Side-chain swaps in a nanobody against a Streptosporangiales anti-sigma factor antagonist

The target was an anti-sigma factor antagonist from Streptosporangiales.

Target sequence: MQHEHGLTVTLRPHSAHLHTVLVAGDLDHHTAFRLRAALDEIALAPGAGVVIDLSAMTFCDSTGISILVAAHQRAHEAGAALALAGMERDIVYVFQIMGLDRLLALYDTPEEAIAALRRPREG

Starting nanobody sequence: QLQLVESGGGLVQAGGSLRLSCTASGSTDFMGWFRQGPGKEREFVAYIFLDIGRPYYADSVKGRFTISRDNAKNTLYLQMNSLKSEDTAVYYCAALVDRPRITFVWGKGTRVTVSS

The two are predicted to dock like this:
């Protein structure tokens, strides 16, 4: 399998305390630093929310999984909310085996994740 | 393709210790221990990612179990201390295979029985 090293990470403030992070392309050991850097730009604190939109992710290896787990851990320690959205079924299954579906907020779509994290701050 | 061989299971008294080993036939970035107790679903115990070396533990074993790996030997260890009857299970080694798509590969398991 030819391995594509392209990853685009787009960080956008959705509201004062909610950010979205769009991940497009291959999330792997060559590209994971881009996601890590984008997440480091977000001030994680109680009341903060982050949605990582994985619906345009085309490949994810074990390094990619580790970065997502680390992101959850950092958000949890900071009292912030983190949600993952749009993951392919094979990756959701891996998360379920690892027990992460009980710890992480997983959504089928980024819109559902955003709606869940905006309650009740936005009208 | 990727093969995982566990060893170190056995019968042990409550409060005792056991050390499990799992050798992988090739390199893998993720290895972990999972277990299935009598009448229970399989659950994760501990895992570690090679690249960051940061272990993660289930709450039920945190502070009692220590996972480690020897990268040169492709071997994963689980040091189990202060064993309890509820730790009785078949312990499975697992790894992730990244290509063509990410999936788990499992060992055959090693039985741990904790007697009172």
């Amino acid at each position: 399998m030819q391995h594509e090293h392209g990853l685009t990470v787009t960080l956008r403030p959705h509201s004062a305390h909610l950010h979205t992070v769009l991940v497009a392309g291959d999330l792997d050991h060559h590209t994971a630093f881009r996601l890590r850097a984008a997440l480091d730009e977000i001030a994680l604190a109680p009341g903060a929310g982050v949605v990582i939109d994985l619906s345009a992710m085309t490949f994810c290896d074990s390094t990619g999984i580790s970065i997502l787990v680390a992101a959850h851990q950092r958000a949890h320690e900071a009292g912030a909310a983190l949600a993952l959205a749009g993951m392919e079924r094979d990756i959701v299954y891996v998360f379920q085996i690892m027990g992460l579906d009980r710890l992480l907020a997983l959504y089928d779509t980024p819109e559902e994740a955003i709606a869940a994290l905006r309650r009740p701050r936005e009208g | 393709q990727l093969q995982l061989v566990e060893s170190g299971g056995g019968l042990v008294q409550a409060g005792g210790s056991l050390r499990l080993s799992c050798t992988a036939s090739g390199s893998t970035d993720f290895m972990g221990w999972f277990r299935q107790g009598p009448g229970k679903e399989r659950e994760f115990v501990a895992y570690i990612f090679l690249d960051i070396g940061r272990p993660y533990y289930a709450d039920s074993v945190k502070g009692r179990f220590t996972i480690s790996r020897d990268n040169a030997k492709n071997t994963l260890y689980l040091q189990m201390n202060s064993l309890k009857s509820e730790d009785t299970a078949v312990y499975y080694c697992a790894a992730l295979v990244d290509r063509p798509r990410i999936t788990f590969v499992w060992g055959k398991g090693t039985r741990v029985t904790v007697s009172s």

Every structure and binding outcome described here was predicted by computation, and none was measured.

When I102R/F104Y was put into the starting binder, predicted affinity fell sharply. Binder I102 had packed against target D61, S62 and I65, and binder F104 against target V94, I97 and M98. The variant could not be placed reliably, perhaps because it brought a charge and a hydroxyl to a largely nonpolar surface. The starting binder remained the template, the best design so far and the basis for the next.

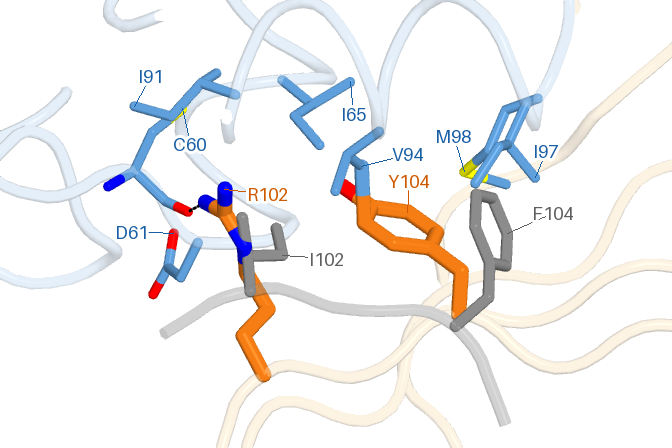
I102R/F104Y near target D61, I65, V94 and M98, with old side chains gray, new ones orange and target residues blue. Throughout, dashed lines are the polar contacts of just the one model drawn; the description keeps to bonds found in a majority of the models.

The predicted effect of R54L/R99L on binding was unfavorable. Binder L54 reached target Q73, where the arginine had made no lasting contact, but binder position 99 lost target F59. Binder D98 also lost both hydrogen bonds to target S62, which may have outweighed the new packing. Neither swap was kept.

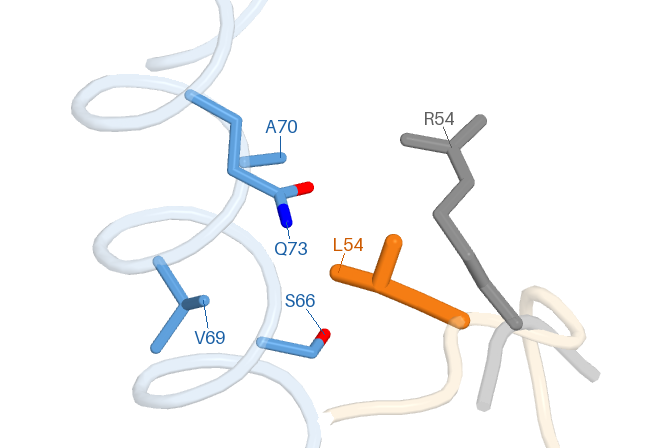
R54L beside target S66, V69, A70 and Q73.

P100W was unfavorable for modelled binding and was dropped. The binder's proline had only grazed target F59, and tryptophan found no stable partner. These contacts explain little, although proline restricts the backbone and may have helped to shape its loop.

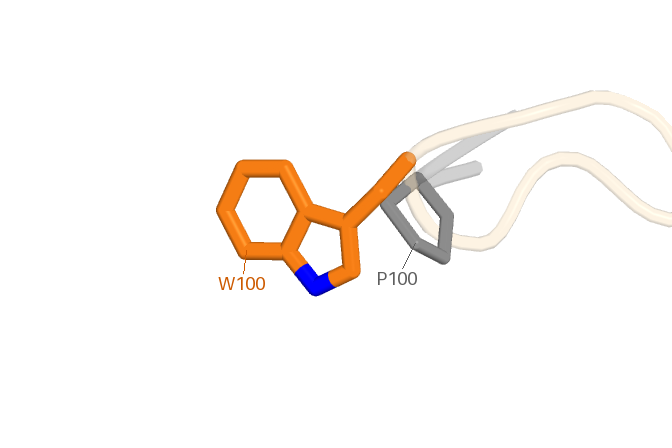
P100W, with no target residue near enough to be drawn.

With I102L, the complex was predicted to form about as readily as before. Leucine retained the contacts with target D61, S62 and I65 and added target I91 and V94. A similar aliphatic side chain thus appeared acceptable, but touching more residues brought no clear benefit, and the template kept I102.

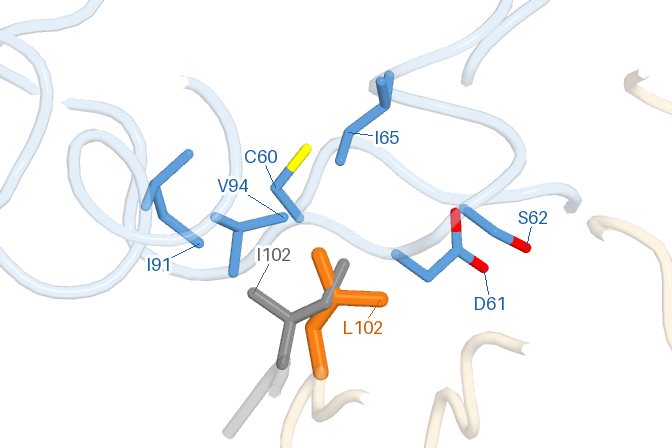
I102L among target D61, S62, I65, I91 and V94.

For I102F/F104M, computed binding was much lower, and the pair was discarded. The original binder residues had covered target D61, S62, I65, V94, I97 and M98, whereas the variant had no dependable binding geometry. A ring may have crowded position 102, but its effect could not be separated from that of the methionine.

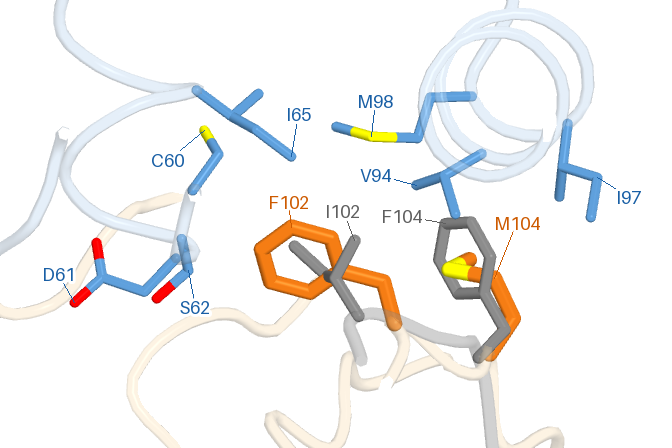
I102F/F104M near target S62, I65, V94, I97 and M98.

Putting F30I into the binder lowered predicted affinity steeply, so F30 stayed. Both side chains lay against target M98, and binder Y47 even gained a contact with target L100. The contacts did not account for the loss.

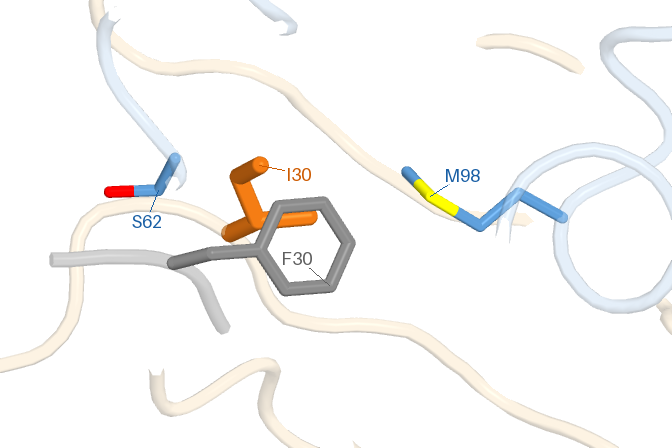
F30I beside target S62 and M98.

F49S had an unfavorable effect on predicted binding and was not retained. The binder's phenylalanine had spanned target I65, S66 and M98, while serine only brushed S66. Despite some new packing elsewhere, the salt bridge from binder R101 to target D90 disappeared. Serine was probably too small to cover this helical surface.

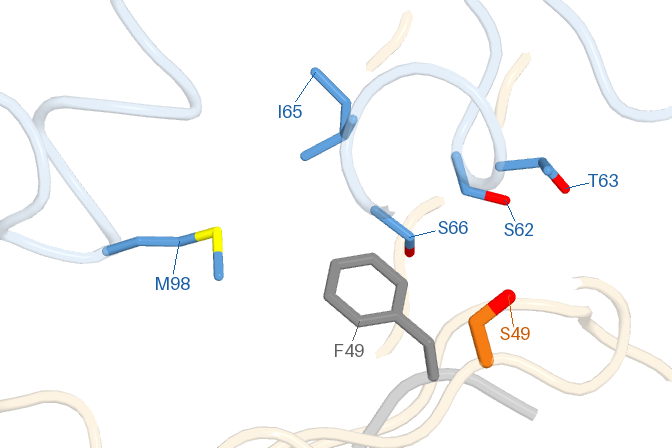
F49S facing target I65, S66 and M98.

R99W/I102H was strongly unfavorable for modelled binding, leaving the template unchanged. Binder R99 had rested on target F59, and binder I102 on target D61, S62 and I65, but no credible arrangement emerged for the variant. This fitted a preference for an aliphatic residue at 102, although the tryptophan could also have contributed.

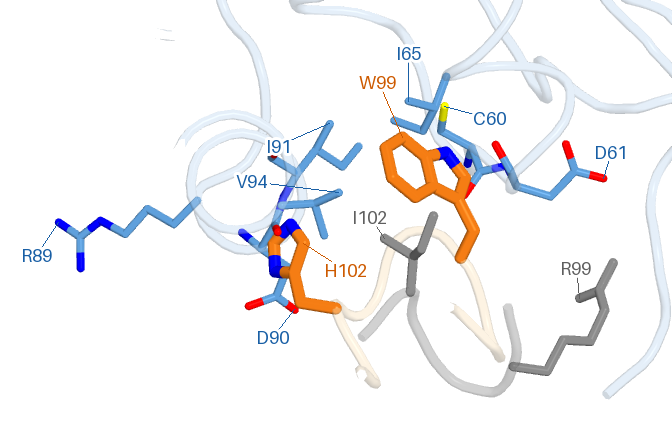
R99W/I102H laid onto the earlier design's pose, near target D61, I65, D90 and I91.

After Y56Q/L96Y, the complex was expected to form far less readily, and neither swap was kept. Binder Y56 had lightly touched target Q73, and binder L96 had packed against target S62. The variant's placement was uncertain, so crowding by the larger tyrosine at 96 was only one possible cause.

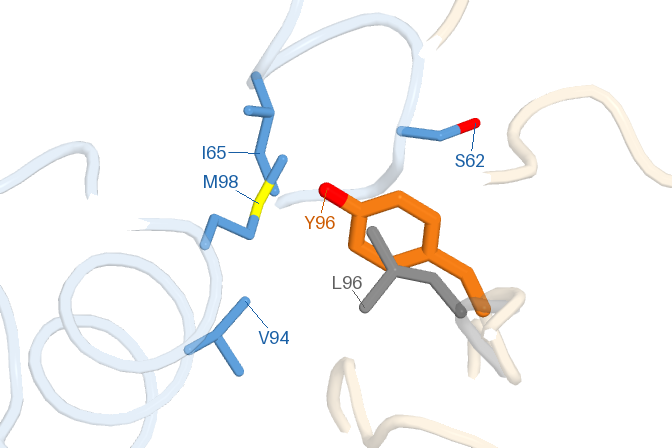
L96Y near target S62, I65, V94 and M98.

For F49Y/R99H, predicted binding was much lower, and the template stood. Binder Y49 hydrogen-bonded to target T63 and still met S66, but gave up target I65 and M98, while binder H99 lost target F59. The hydroxyl may have drawn the ring away from its nonpolar partners, though the swaps were not tested separately.

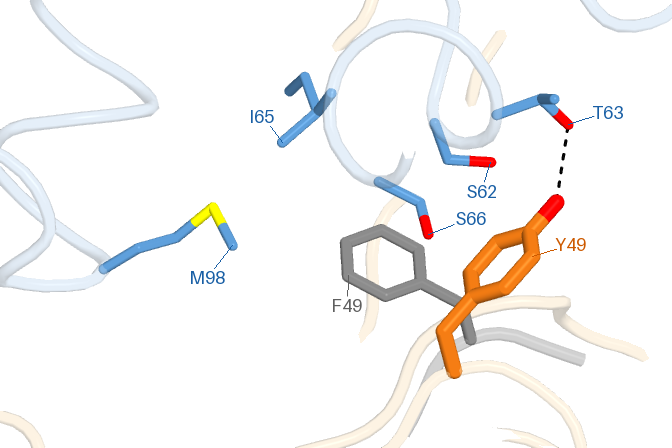
F49Y among target T63, I65, S66 and M98.

When Y47R was introduced, predicted affinity dropped sharply, and the swap was set aside. Arginine preserved the packing against target M98 and added a hydrogen bond to its backbone, while binder Y56 gained target R102. These gains did not explain the result, but placing a charge against a nonpolar patch may have been costly.

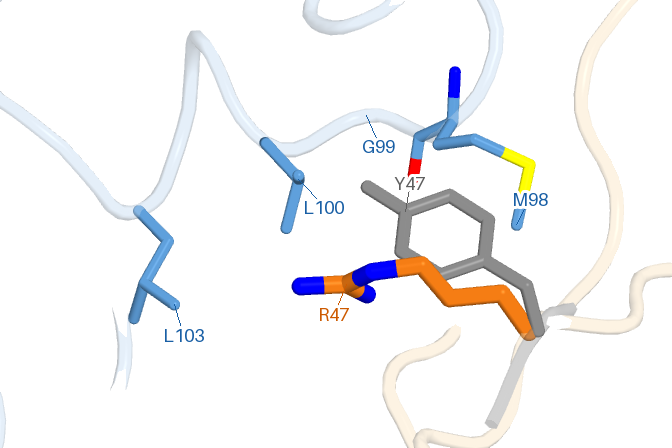
Y47R near target M98, G99, L100 and L103, with the old binder laid onto the new pose.

The predicted effect of D29Y/P55T was favorable, and this design became the template. Binder D29 had skimmed target S62 and T63, Y29 skimmed only S62, and binder position 55 had no steady partner before or after. The contacts offered no explanation, and neither swap could be credited alone.

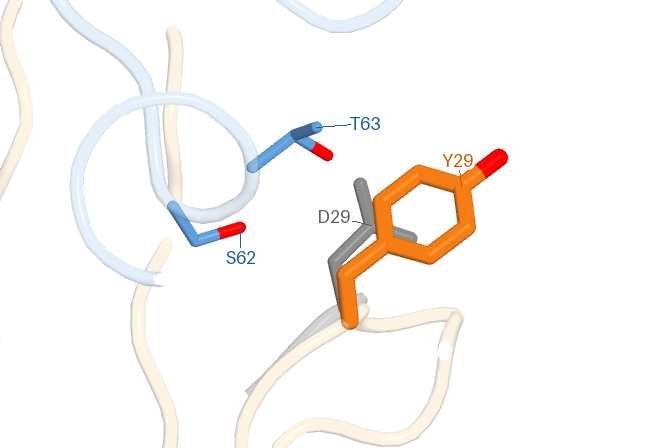
D29Y beside target S62 and T63.

F49A/R99G was strongly unfavorable for computed binding relative to the new template and was dropped. Alanine reduced the packing on target I65, S66 and M98 to a faint touch on S66. Glycine removed the salt bridge that binder R99 made with target D28 in this template and only grazed target F59. As with F49S, losing the ring was a plausible cause.

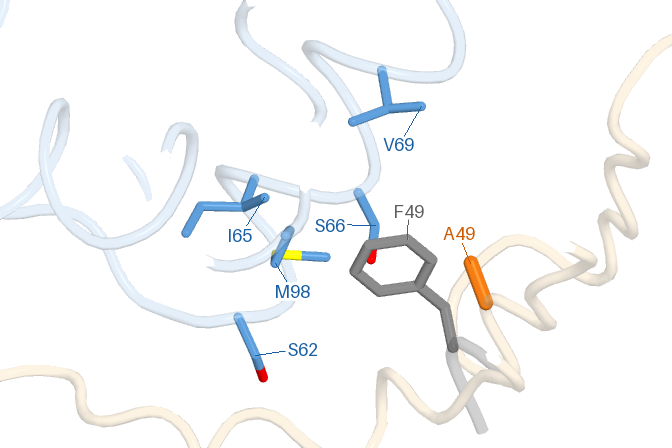
F49A facing target I65, S66, V69 and M98.

With F30Q/F104H, the complex was predicted to form more readily, and both swaps entered the template. Binder F30 had leaned on target M98, whereas Q30 hydrogen-bonded to target S66 and the backbone of S62. Binder H104 kept target I97 and M98 but lost V94. Nearby, binder F49 exchanged target I65 for V69 and L100, and binder D51 moved its hydrogen bond from target T63 to S66. Glutamine's amide seemed suited to the two serines, although its contribution was not isolated.

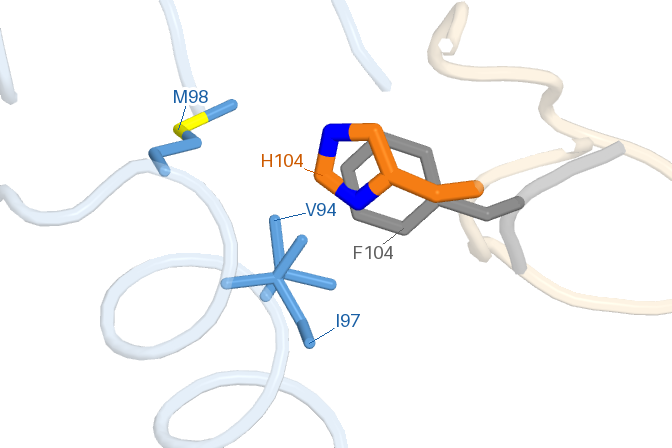
F104H against target V94, I97 and M98.

For Y47M/R101N, modelled binding was far lower, and the pair was not kept. Binder Y47 had packed against target M98, and binder R101 had formed a salt bridge with target D90. No reliable complex was obtained without them, and the loss of the ring, the charge or both may have been responsible.

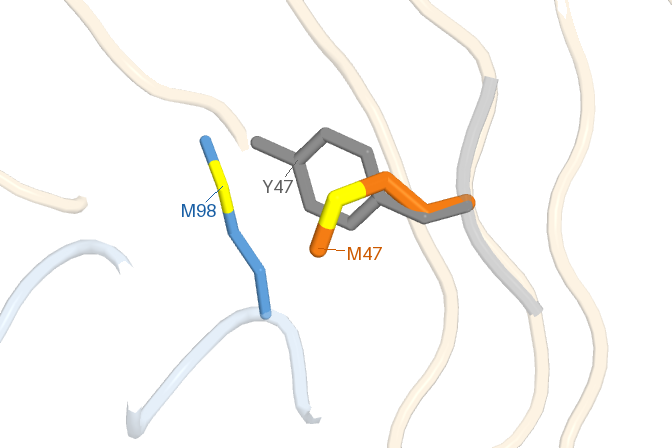
Y47M near target M98, with the variant laid onto the earlier design's pose.

When R99G alone was put into the binder, predicted affinity held about level, and the template was unchanged. Binder R99 had no persistent contact at this stage, and glycine just reached target F59. A few packing contacts elsewhere vanished without evident cost. This suggested that F49A had driven the earlier F49A/R99G loss, although the templates differed.

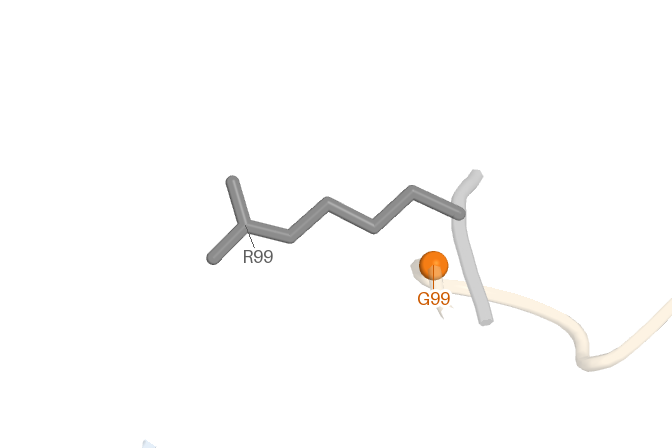
R99G, with no target residue close enough to be shown.

Y56N had an unfavorable effect on predicted binding, so Y56 stayed. In this template the binder's tyrosine lay against target V69, L100 and L103 and hydrogen-bonded to target Q73. Asparagine offered only a hydrogen bond to the backbone of target G99, and binder Q30 lost its hold on target S62. The new bond apparently could not replace the ring's broad nonpolar contact.

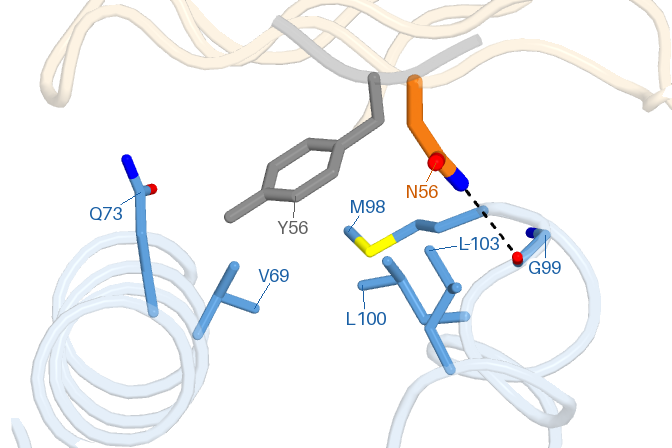
Y56N among target V69, Q73, G99, L100 and L103.

Y47E/Y56A was highly unfavorable for modelled binding and was discarded. It removed the binder rings that had covered target M98, V69, L100 and L103, and the variant could not be positioned with confidence. The result agreed with the losses seen when each tyrosine was replaced alone.

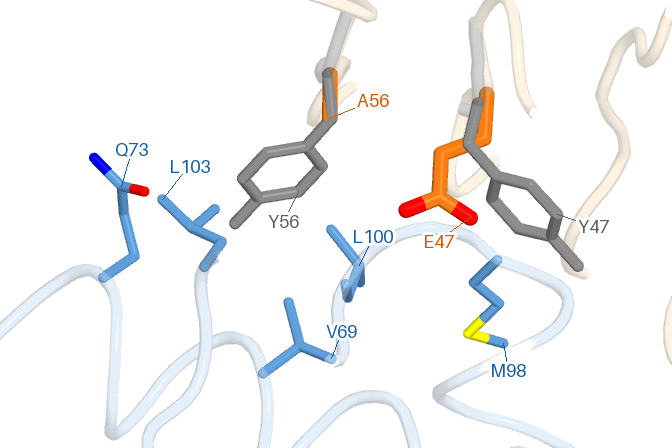
Y47E/Y56A laid onto the earlier design's pose, near target V69, Q73, M98, L100 and L103.

After R54F, the complex was expected to form more readily, and the swap was carried forward. Binder R54 had touched target Q73 and formed a salt bridge with target E77, whereas phenylalanine packed against target V69, Q73 and L103. Binder F49 regained target I65, and binder Y56 traded its target V69 contact and Q73 hydrogen bond for a bond to the backbone of target M98. Covering nonpolar surface was probably worth more than the salt bridge. The earlier leucine had reached only Q73, though in another template and alongside R99L.

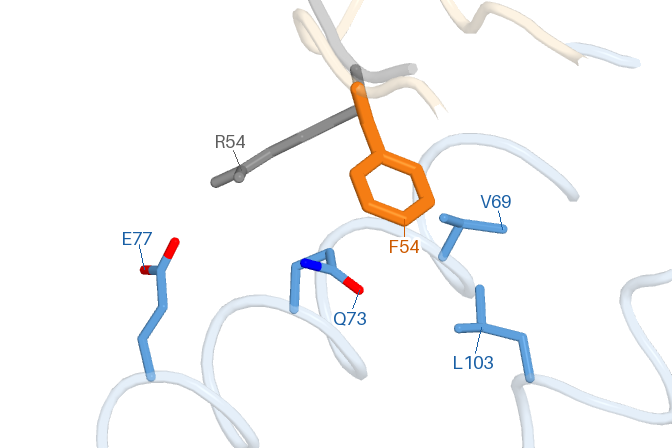
R54F beside target V69, Q73, E77 and L103.

The best design overall carried D29Y/F30Q/R54F/P55T/F104H. It was predicted to bind far better than the starting nanobody, and its interface was modelled with confidence.

Final nanobody sequence: QLQLVESGGGLVQAGGSLRLSCTASGSTYQMGWFRQGPGKEREFVAYIFLDIGFTYYADSVKGRFTISRDNAKNTLYLQMNSLKSEDTAVYYCAALVDRPRITHVWGKGTRVTVSS

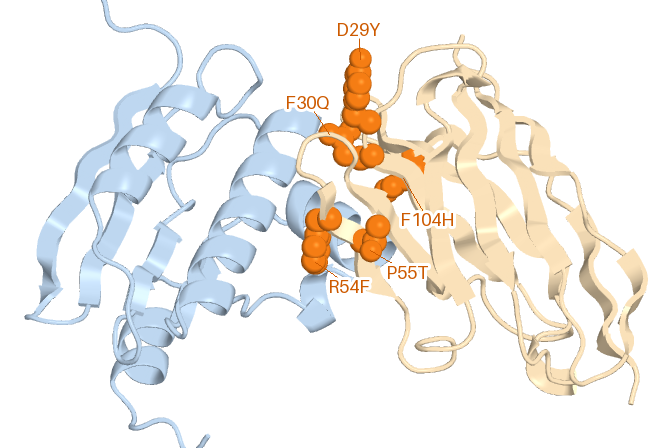
The whole final complex, with the target pale blue, the binder pale orange and the side chains that differ from the start as orange spheres.

Taken together, the predictions favored a binder that covered the target's nonpolar helical surface with rings. Binder F49 spanned target I65, S66, V69 and M98, while binder F54 and Y56 extended the cover to target L103 and L100. Binder F44, Y47, L96 and H104 surrounded target M98, and binder F34 and W106, neither of which was varied, met target I97. At binder position 102, isoleucine and leucine served about equally.

The favored design also matched the target's polar groups, with hydrogen bonds from binder Q30 and D51 to target S66 and from binder D98 to target S62, and a salt bridge from binder R101 to target D90. Binder Q30 and H104 were supported only as a pair, as were Y29 and T55, and position 99 tolerated glycine. The predictions argued against shrinking binder F49 or Y56, placing a charge at 47, or using isoleucine at 30 or tryptophan at 100. Charged or aromatic residues at 102 fared poorly, though only paired swaps tested them. At binder positions 49 and 56, keeping a ring against nonpolar surface was favored over trading that packing for a new hydrogen bond.